Reading the interface between a minibinder and Imm1

A tyrosine on a strand of Imm1, an immunity protein from Paenibacillus, lies at the heart of the site considered here. Around it are largely nonpolar strand residues, bordered by loops rich in acidic side chains. The binder is a 66-residue miniprotein that meets this surface with two helices.

Target sequence: MYANDFNGEIVINTESQVVEFIRNRPAFNANQFIFTFEEIGIPQLCAFVRDDYCVLYFLDSEQKGTFASYGEDNIRDETITFYENVHGAEVVLASTMVITVKQMTDACTEFFKTKTRPTCIKWMEL

Starting binder sequence: MSPEERALVLEAILRIIMRDMKRVEKKLKNNPSDDGEKLESAYRDLAPIAERIMPRIEEVEEEEEQ

Predicted complex (target, then binder):
């Protein structure tokens, strides 16, 4: 599985490598992950993480759709700021999308194993 | 989710898609190799998604928030 973060691209071959990789926080206590099975393509799992906040996107074919994570967290703020590079380019996302680091870990692990949209979290179709 | 929040969600994923499409274009120009068909296939898969999302952002912004 191809995996990209703030530090660039690696190839992941084991479940434990997924778990180790998604612990990385190169800047702002944050990262952005992109997982694919071709170097560029779909299906694609994208994850933003900052502190304890995670937001996931899933891209698939037109027939299967495009999705964002849906959390039930009682977050006071309407939006949460994430980052997409080490230079601090900001991504502002709705707090209702936020899931836990454990939910992100389980989703990334499921995607590695199945190559399909993870079922262990709730999704909103875009 | 409010119209503003939905627009933020759509804008973020659109930027990811557009970045991937730009990466495909750059790779095709720098290395016209036997893998060019895989890169063209990736572009064909991503472009329709971007084309669907872009007008939806405009529609949400045109819909009044109330």
């Amino acid at each position: 599985m191809y995996a990209n973060d703030f530090n660039g691209e690696i190839v992941i071959n084991t479940e434990s490598q997924v778990v180790e990789f998604i612990r990385n926080r190169p800047a702002f206590n944050a990262n952005q992950f992109i997982f694919t099975f071709e170097e560029i393509g779909i299906p694609q799992l994208c994850a933003f993480v900052r502190d304890d906040y995670c937001v996931l996107y899933f891209l698939d074919s037109e027939q299967k759709g495009t999705f964002a994570s849906y959390g039930e967290d009682n977050i006071r703020d309407e939006t949460i700021t994430f980052y997409e590079n080490v230079h601090g380019a900001e991504v502002v996302l709705a707090s209702t999308m936020v899931i836990t680091v454990k939910q992100m870990t389980d989703a990334c692990t499921e995607f590695f194993k199945t190559k399909t949209r993870p079922t262990c979290i709730k999704w909103m179709e875009l | 989710m409010s119209p503003e929040e939905r627009a933020l969600v759509l804008e973020a994923i659109l930027r990811i898609i557009m970045r991937d499409m730009k990466r495909v274009e750059k790779k095709l120009k720098n290395n016209p190799s036997d893998d060019g068909e895989k890169l063209e296939s990736a572009y064909r898969d991503l472009a329709p998604i971007a084309e669907r999302i872009m007008p939806r952002i405009e529609e949400v912004e045109e819909e009044e928030e109330q």

At the start, binder helix 1 lays V9, A12 and I13 against that tyrosine, target Y57, and farther along covers target I40. Helix 2 reaches target I40, I42, T66 and L126. All structures and effects on binding here are computed, and none has been tested experimentally. Each variant is made from the best design so far and compared with it.

1. With K to Y at position 38 and I to V at position 53, both in helix 2, predicted affinity falls sharply. The tyrosine rests against target E38 and hydrogen bonds to the backbone of target E39 and I40, where the lysine only grazes the loop. The shorter valine gives up a light touch on target T66. These contacts do not explain so large a loss, and the pair is dropped.

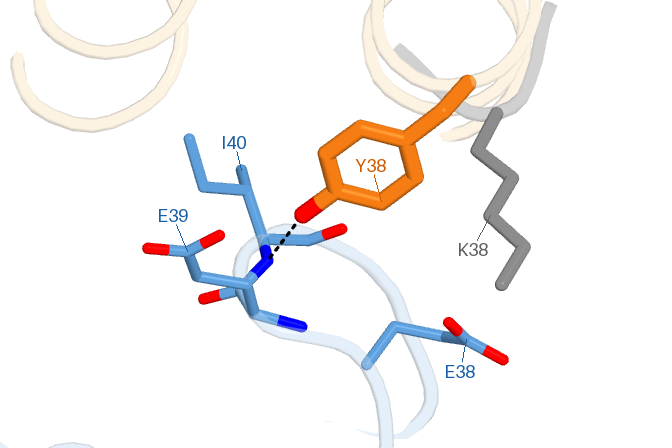
K to Y at position 38 beside target E38, E39 and I40, with the old side chain gray, the new one orange and target residues blue. Throughout, dashed lines are the polar contacts of just the one model drawn; the description keeps to bonds found in a majority of the models.

2. The model suggests that E to N at position 5 with I to A at position 13 leaves affinity higher than before. In helix 1, N5 keeps the contact with target A94 and adds hydrogen bonds to target D77 and the backbone of E78. A neutral amide plausibly suits this acidic loop better than a carboxylate. Binder A13 still meets target Y57, which binder I16 now reaches too. The credit cannot be divided, and both mutations are kept.

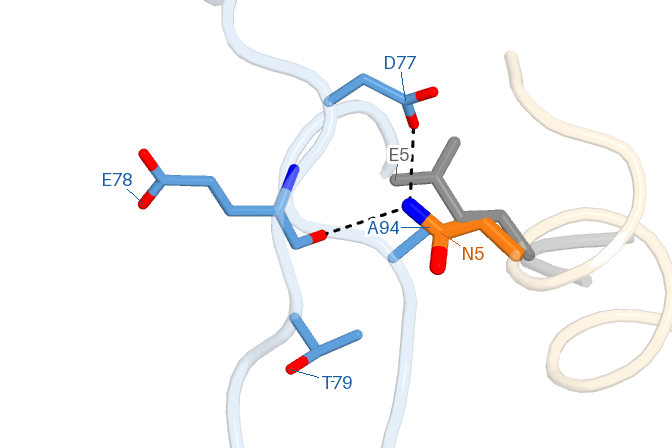
E to N at position 5, with target D77, E78, T79 and A94.

3. L to F at position 8, L to Q at position 10, I to T at position 16 and A to S at position 42 together produce much looser predicted binding. The variant cannot be placed reliably on the target, so its contacts are unknown. Beforehand, binder L8 lies against target V92, L10 against target L126, and I16 against target C46, F48 and Y57. Making the latter two positions polar may weaken this nonpolar seam. The set is discarded.

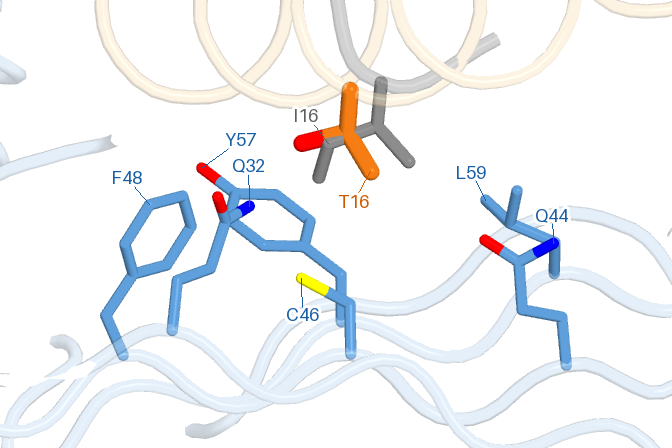
I to T at position 16, with target C46, F48 and Y57.

4. Consider R to M at position 23, in helix 1. Predicted affinity is neither clearly raised nor lowered. Methionine preserves the contact with target I40 but cannot form the salt bridge to target E9, and the bridge from binder K27 to target E39 also goes. These charge pairs seem to contribute little on balance. R23 stays.

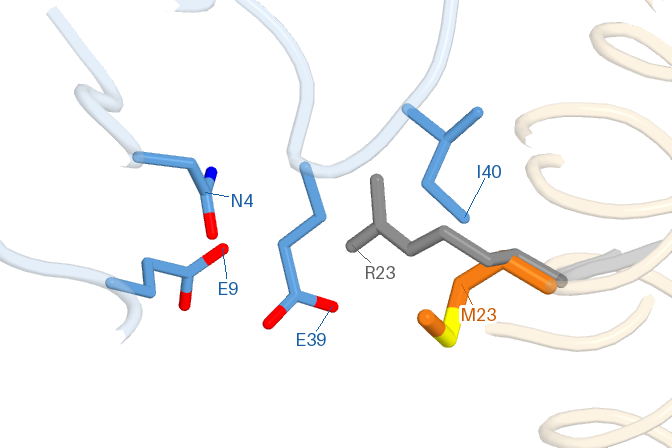
R to M at position 23, with target E9, E39 and I40.

5. Should I to Q at position 16 and K to P at position 38 be adopted, the target is expected to be held more weakly. Binder Q16 trades nonpolar contact with target C46, F48 and Y57 for contact with I34 and hydrogen bonds to Q32 and Q44. Proline removes the salt bridge that binder K38 now makes with target E38, and may disturb helix 2. Either could be costly, and neither is kept.

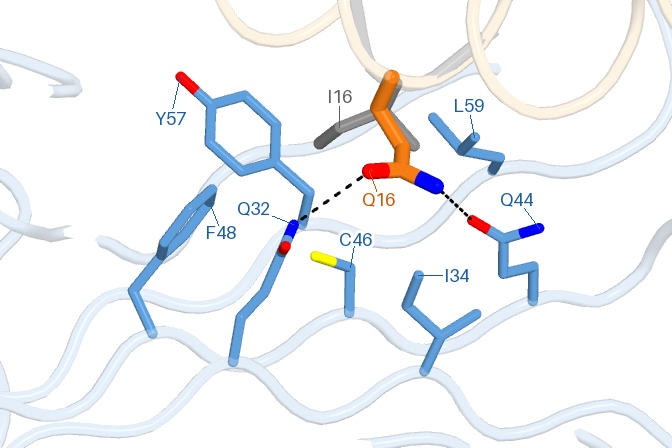
I to Q at position 16, with target Q32, I34, Q44, C46, F48 and Y57.

6. The pair V to L at position 24 and R to K at position 52 underperforms the best design so far in the model. Binder L24 touches target I40, as valine does. Position 52 exchanges its hydrogen bond to target T66 for bonds to the backbone of target Q63 and K64. Salt bridges from binder R23 and K38 also disappear, perhaps because the larger leucine shifts the fit around target I40. The pair is set aside.

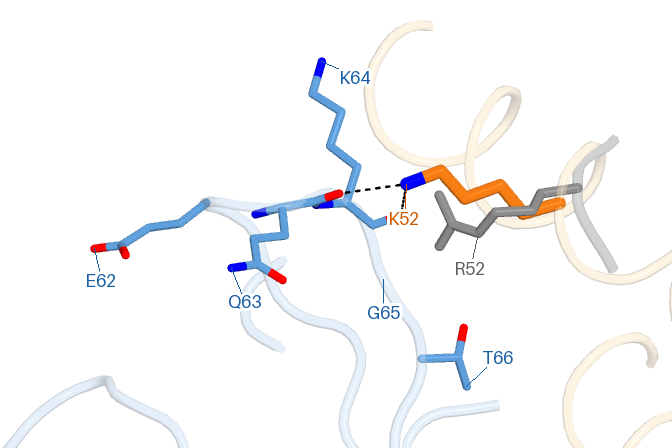
R to K at position 52, with target Q63, K64 and T66.

7. With V to W at position 24, modelled affinity drops steeply. The indole reaches target E39 as well as I40, but binder K38 loses its salt bridge to target E38, and binder I49 leaves target I42. A bulky group here on helix 1 probably pushes the loop away from helix 2. Valine remains.

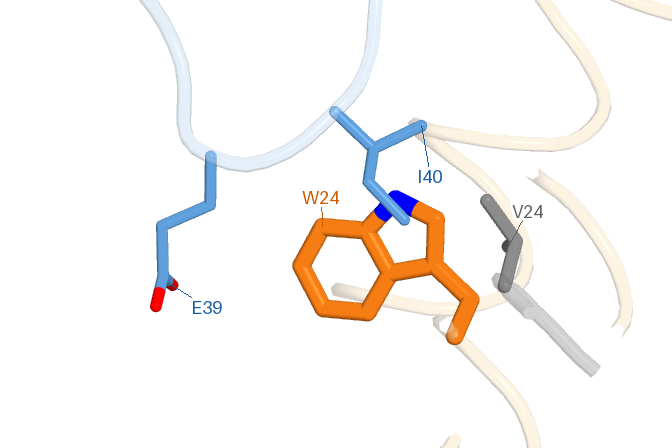
V to W at position 24, with target E39 and I40.

8. The model suggests that A to E at position 12, in helix 1, raises affinity. Alanine touches only target Y57, whereas glutamate extends along target F48, Y57, V91 and L93. Its methylene groups apparently fill enough space to outweigh the nearby like charge of target E84. Elsewhere, binder I53 gains target L126, while binder I16, R23 and R52 let go of target F48, E9 and T66, respectively. E12 is carried forward.

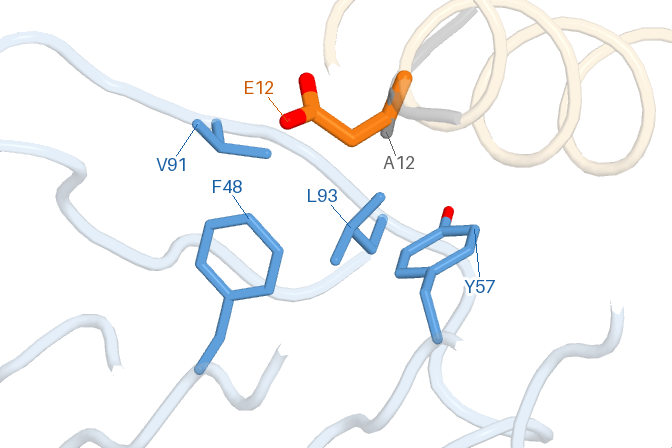
A to E at position 12, with target F48, Y57, V91 and L93.

9. M to Y at position 1, in the binder's opening loop, produces far looser predicted binding. Methionine lies against target A94 and M124; the ring keeps M124 but moves from A94 to T96. Binder N5 also loses its hydrogen bond to the backbone of target E78. The flexible methionine may let this end of the binder settle more closely, and it is retained.

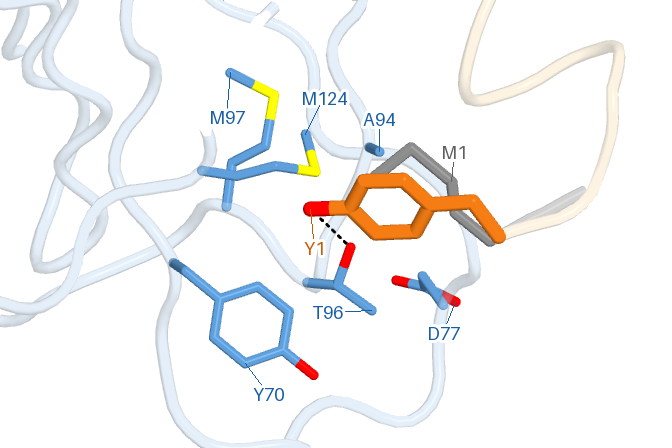
M to Y at position 1, with target A94, T96 and M124.

10. Consider I to M at position 17, R to Q at position 19, R to K at position 23 and R to Y at position 52. Predicted affinity is greatly lowered. Binder M17 still meets target L59 and Q19 gains a hydrogen bond to target E84, but K23 only brushes target I40. Binder R52, by now bonded to target E125 and the backbone of Q63 and K64, gives way to a ring that scarcely reaches target L126. Binder S2 and N5 also release target D77. No single cause can be isolated, and the set is dropped.

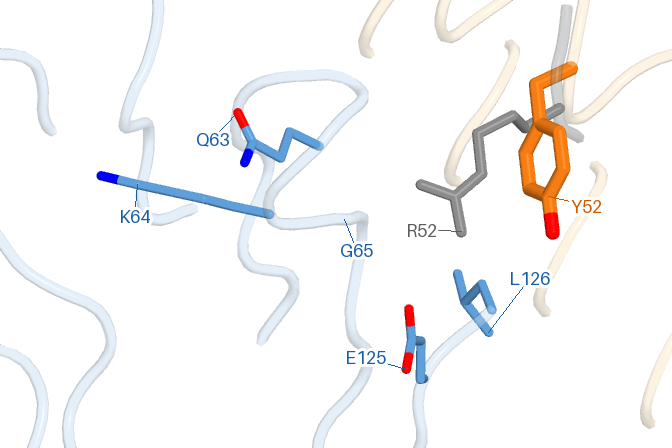
R to Y at position 52, with target Q63, K64, E125 and L126.

11. Should R to K at position 23 and A to L at position 42 be adopted, the predicted hold on the target weakens. Binder K23 stays on target I40, and L42 makes fuller contact with target I40 and G41 than alanine does. Along helix 2, however, D45 loses target I42 and I53 loses target L126, which binder R56 takes up. A local gain may thus cost contacts farther along a helix. The variant is not kept.

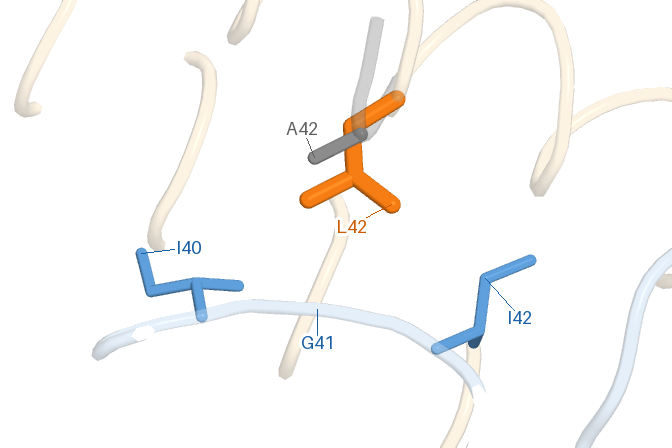
A to L at position 42, with target I40, G41 and I42.

12. The single mutation R to K at position 52 roughly matches the best design so far in predicted affinity. Lysine keeps the hydrogen bond to the backbone of target K64 while losing the links to target Q63 and E125, so those appear dispensable. This also casts suspicion on binder L24 in variant 6, although the background differs. R52 stays.

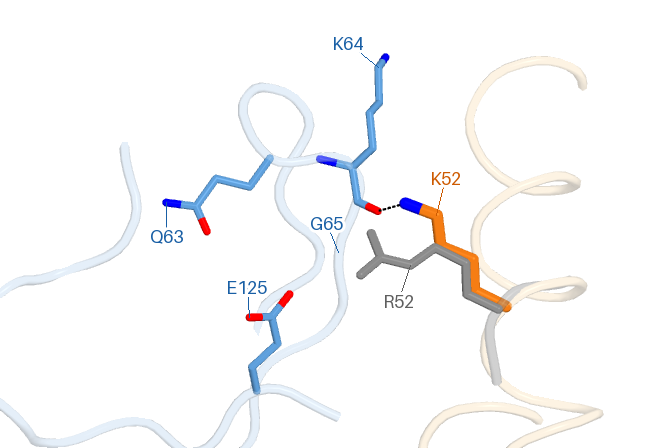
R to K at position 52, with target Q63, K64 and E125.

13. With L to K at position 10 and I to L at position 16, computed affinity falls a long way. Both new side chains keep the old partners: target L126 for position 10, and target C46 and Y57 for position 16. Yet binder L8 parts from target V92, and binder I53 from target L126. A charge in a nonpolar contact, or altered branching at 16, could shift how the helices sit. Both mutations are discarded.

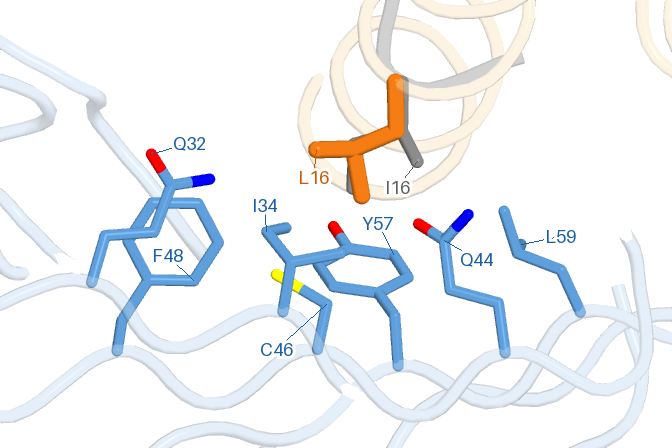
I to L at position 16, with target C46, F48 and Y57.

14. The model suggests that L to F at position 8 with R to L at position 52 leaves affinity much lower than before. Binder F8 touches target T79 in addition to V92, but nearby binder S2 and N5 lose their hydrogen bonds to target D77. Binder L52 cannot replace arginine's polar bonds and finds no lasting partner. Crowding at one end and lost bonds at the other may both matter. Neither mutation is kept.

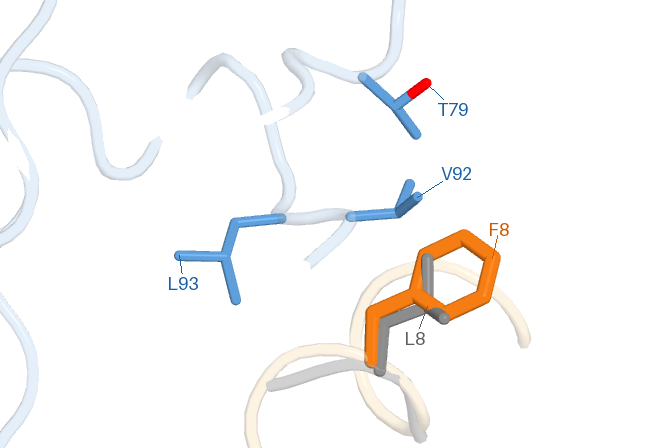
L to F at position 8, with target T79, V92 and L93.

15. V to I at position 9, L to F at position 10, R to H at position 19 and R to N at position 56 produce looser predicted binding. Binder I9 keeps its backbone hydrogen bond to target Y57, but its side chain leaves that ring and adds target A94 and M124. Binder F10 remains on target L126, while positions 19 and 56 lose already faint contacts. Binder M1 slips from target A94 and S2 from target D77, possibly displaced by the added bulk. The set is dropped.

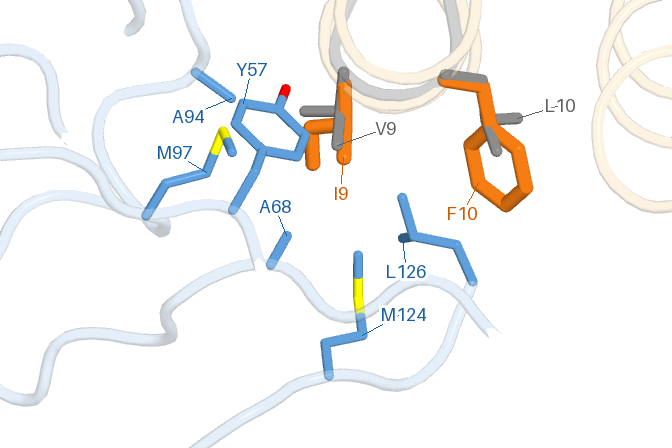
V to I at position 9 and L to F at position 10, with target Y57, A94, M97, M124 and L126.

16. Consider R to K at position 23, K to R at position 27, K to Y at position 38 and R to K at position 52. Predicted affinity is about unchanged. Binder R27 preserves the salt bridge to target E39, and K52 the bonds to the backbone of target Q63 and K64, though positions 23 and 27 draw back from target I40. Binder Y38 replaces a salt bridge to target E38 with packing and hydrogen bonds to that loop's backbone. Gains and losses seem to cancel, and the best design so far stands.

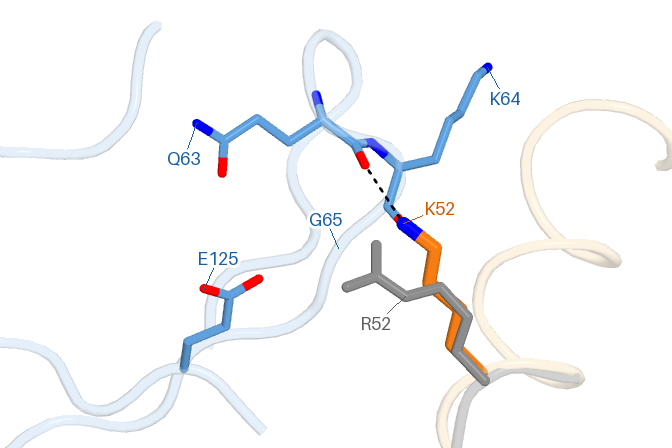
R to K at position 52, with target Q63, K64, G65 and E125.

17. Should N to Y at position 5 and E to K at position 12 be adopted, the target is predicted to be held far more weakly. Binder K12 keeps glutamate's packing partners and forms a salt bridge with target E84, which looks favorable. Binder Y5 lies across target E78, T79 and A94 and hydrogen bonds to E78, but the bonds from binder positions 2 and 5 to target D77 vanish, as does the contact of binder L8 with target V92. The tyrosine is the likelier cause, though it is not tested alone. Both are rejected.

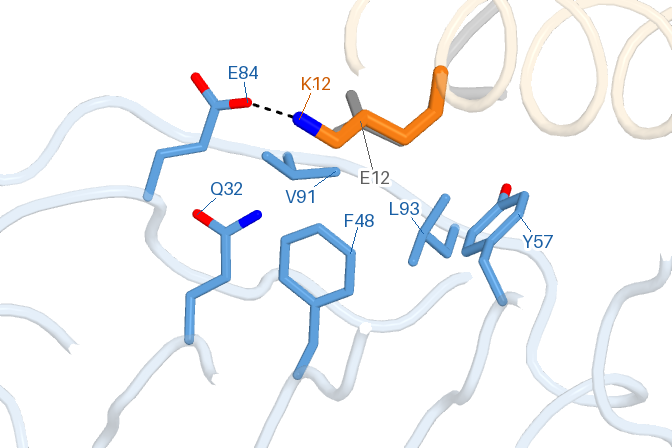
E to K at position 12, with target F48, Y57, E84, V91 and L93.

18. The set K to Y at position 38, A to L at position 42, P to I at position 48 and I to L at position 49 outperforms the best design so far in the model. All lie in helix 2. Y38 rests on target E38 and bonds to the backbone of target I40, while L42 covers target I40 and G41. I48 reaches target K64 where proline has no steady partner, and L49 adds target L59 and G65 to the existing contacts with I42 and K64. Binder I16 loses target C46. Broader packing and the removal of a helical proline are both plausible benefits, and the whole set is kept.

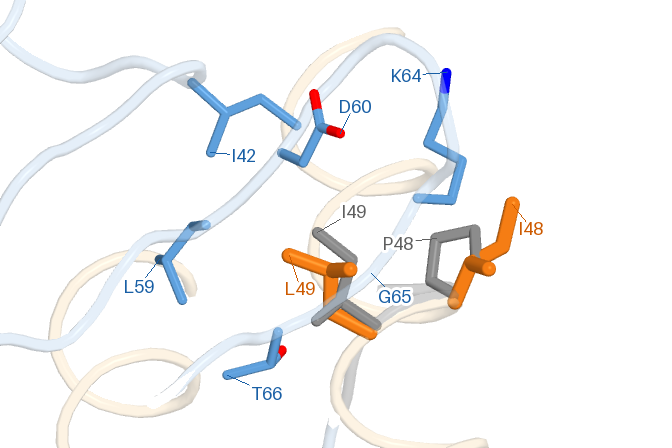
I to L at position 49 and P to I at position 48, with target I42, L59, K64 and G65.

19. With V to Y at position 9 and D to Y at position 45, predicted affinity falls heavily. Binder Y9 retains the backbone hydrogen bond to target Y57, but its side chain leaves that residue and reaches target M124. Binder M1 and S2 again lose target A94 and D77. Binder Y45 gains a hydrogen bond to the backbone of target D60 at the price of the salt bridge to target K64. Either change could be responsible, and neither is kept.

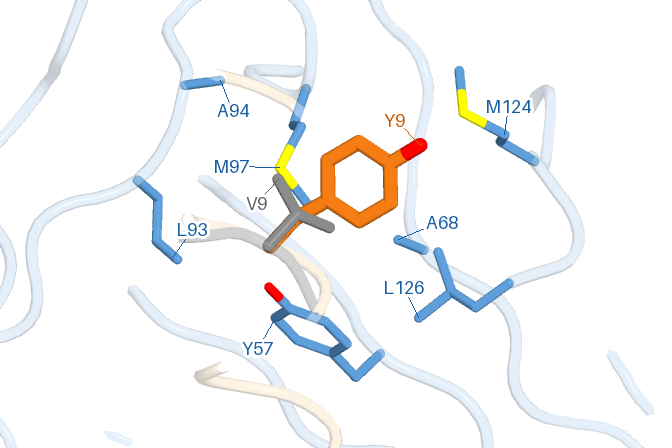
V to Y at position 9, with target Y57, M97, M124 and L126.

The best design overall is variant 18, which also carries the mutations of variants 2 and 8. It is predicted to bind far better than the starting design, and its interface is modelled with confidence.

Final binder sequence: MSPENRALVLEEALRIIMRDMKRVEKKLKNNPSDDGEYLESLYRDLAILAERIMPRIEEVEEEEEQ

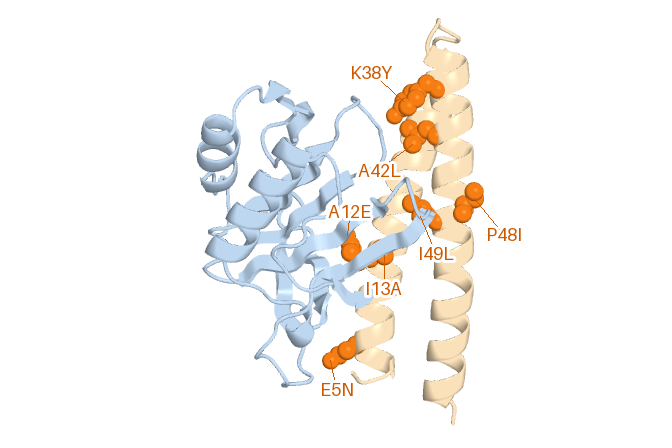
The whole final complex, with the target pale blue, the binder pale orange and side chains that differ from the start as orange spheres.

What does Imm1 want from a binder? The predictions favor a helix fitted closely over target Y57, with compact V9 and A13, nonpolar L8, L10, I16 and I17, and a longer side chain at position 12 that reaches target F48, V91 and L93. Glutamate there is the only improvement shown by a mutation on its own. At the binder's N terminus, they favor flexible M1 and small polar S2 and N5 bonded to the loop around target D77. Variants with larger side chains at positions 1, 5, 8 or 9 all lose bonds to that loop and fare worse, though most carry other mutations too.

Around target I40, the predictions favor a small valine at binder position 24 and tolerate some variation at 23 and 27. On helix 2, they favor Y38, L42, I48 and L49 as a group, since Y38 and L42 bring no gain in other combinations. They also favor keeping D45 opposite target K64, arginine or lysine at 52 to bond to the target backbone, and I53 against target T66 and L126. Above all, they argue against added bulk that wins a local contact while dislodging its neighbors.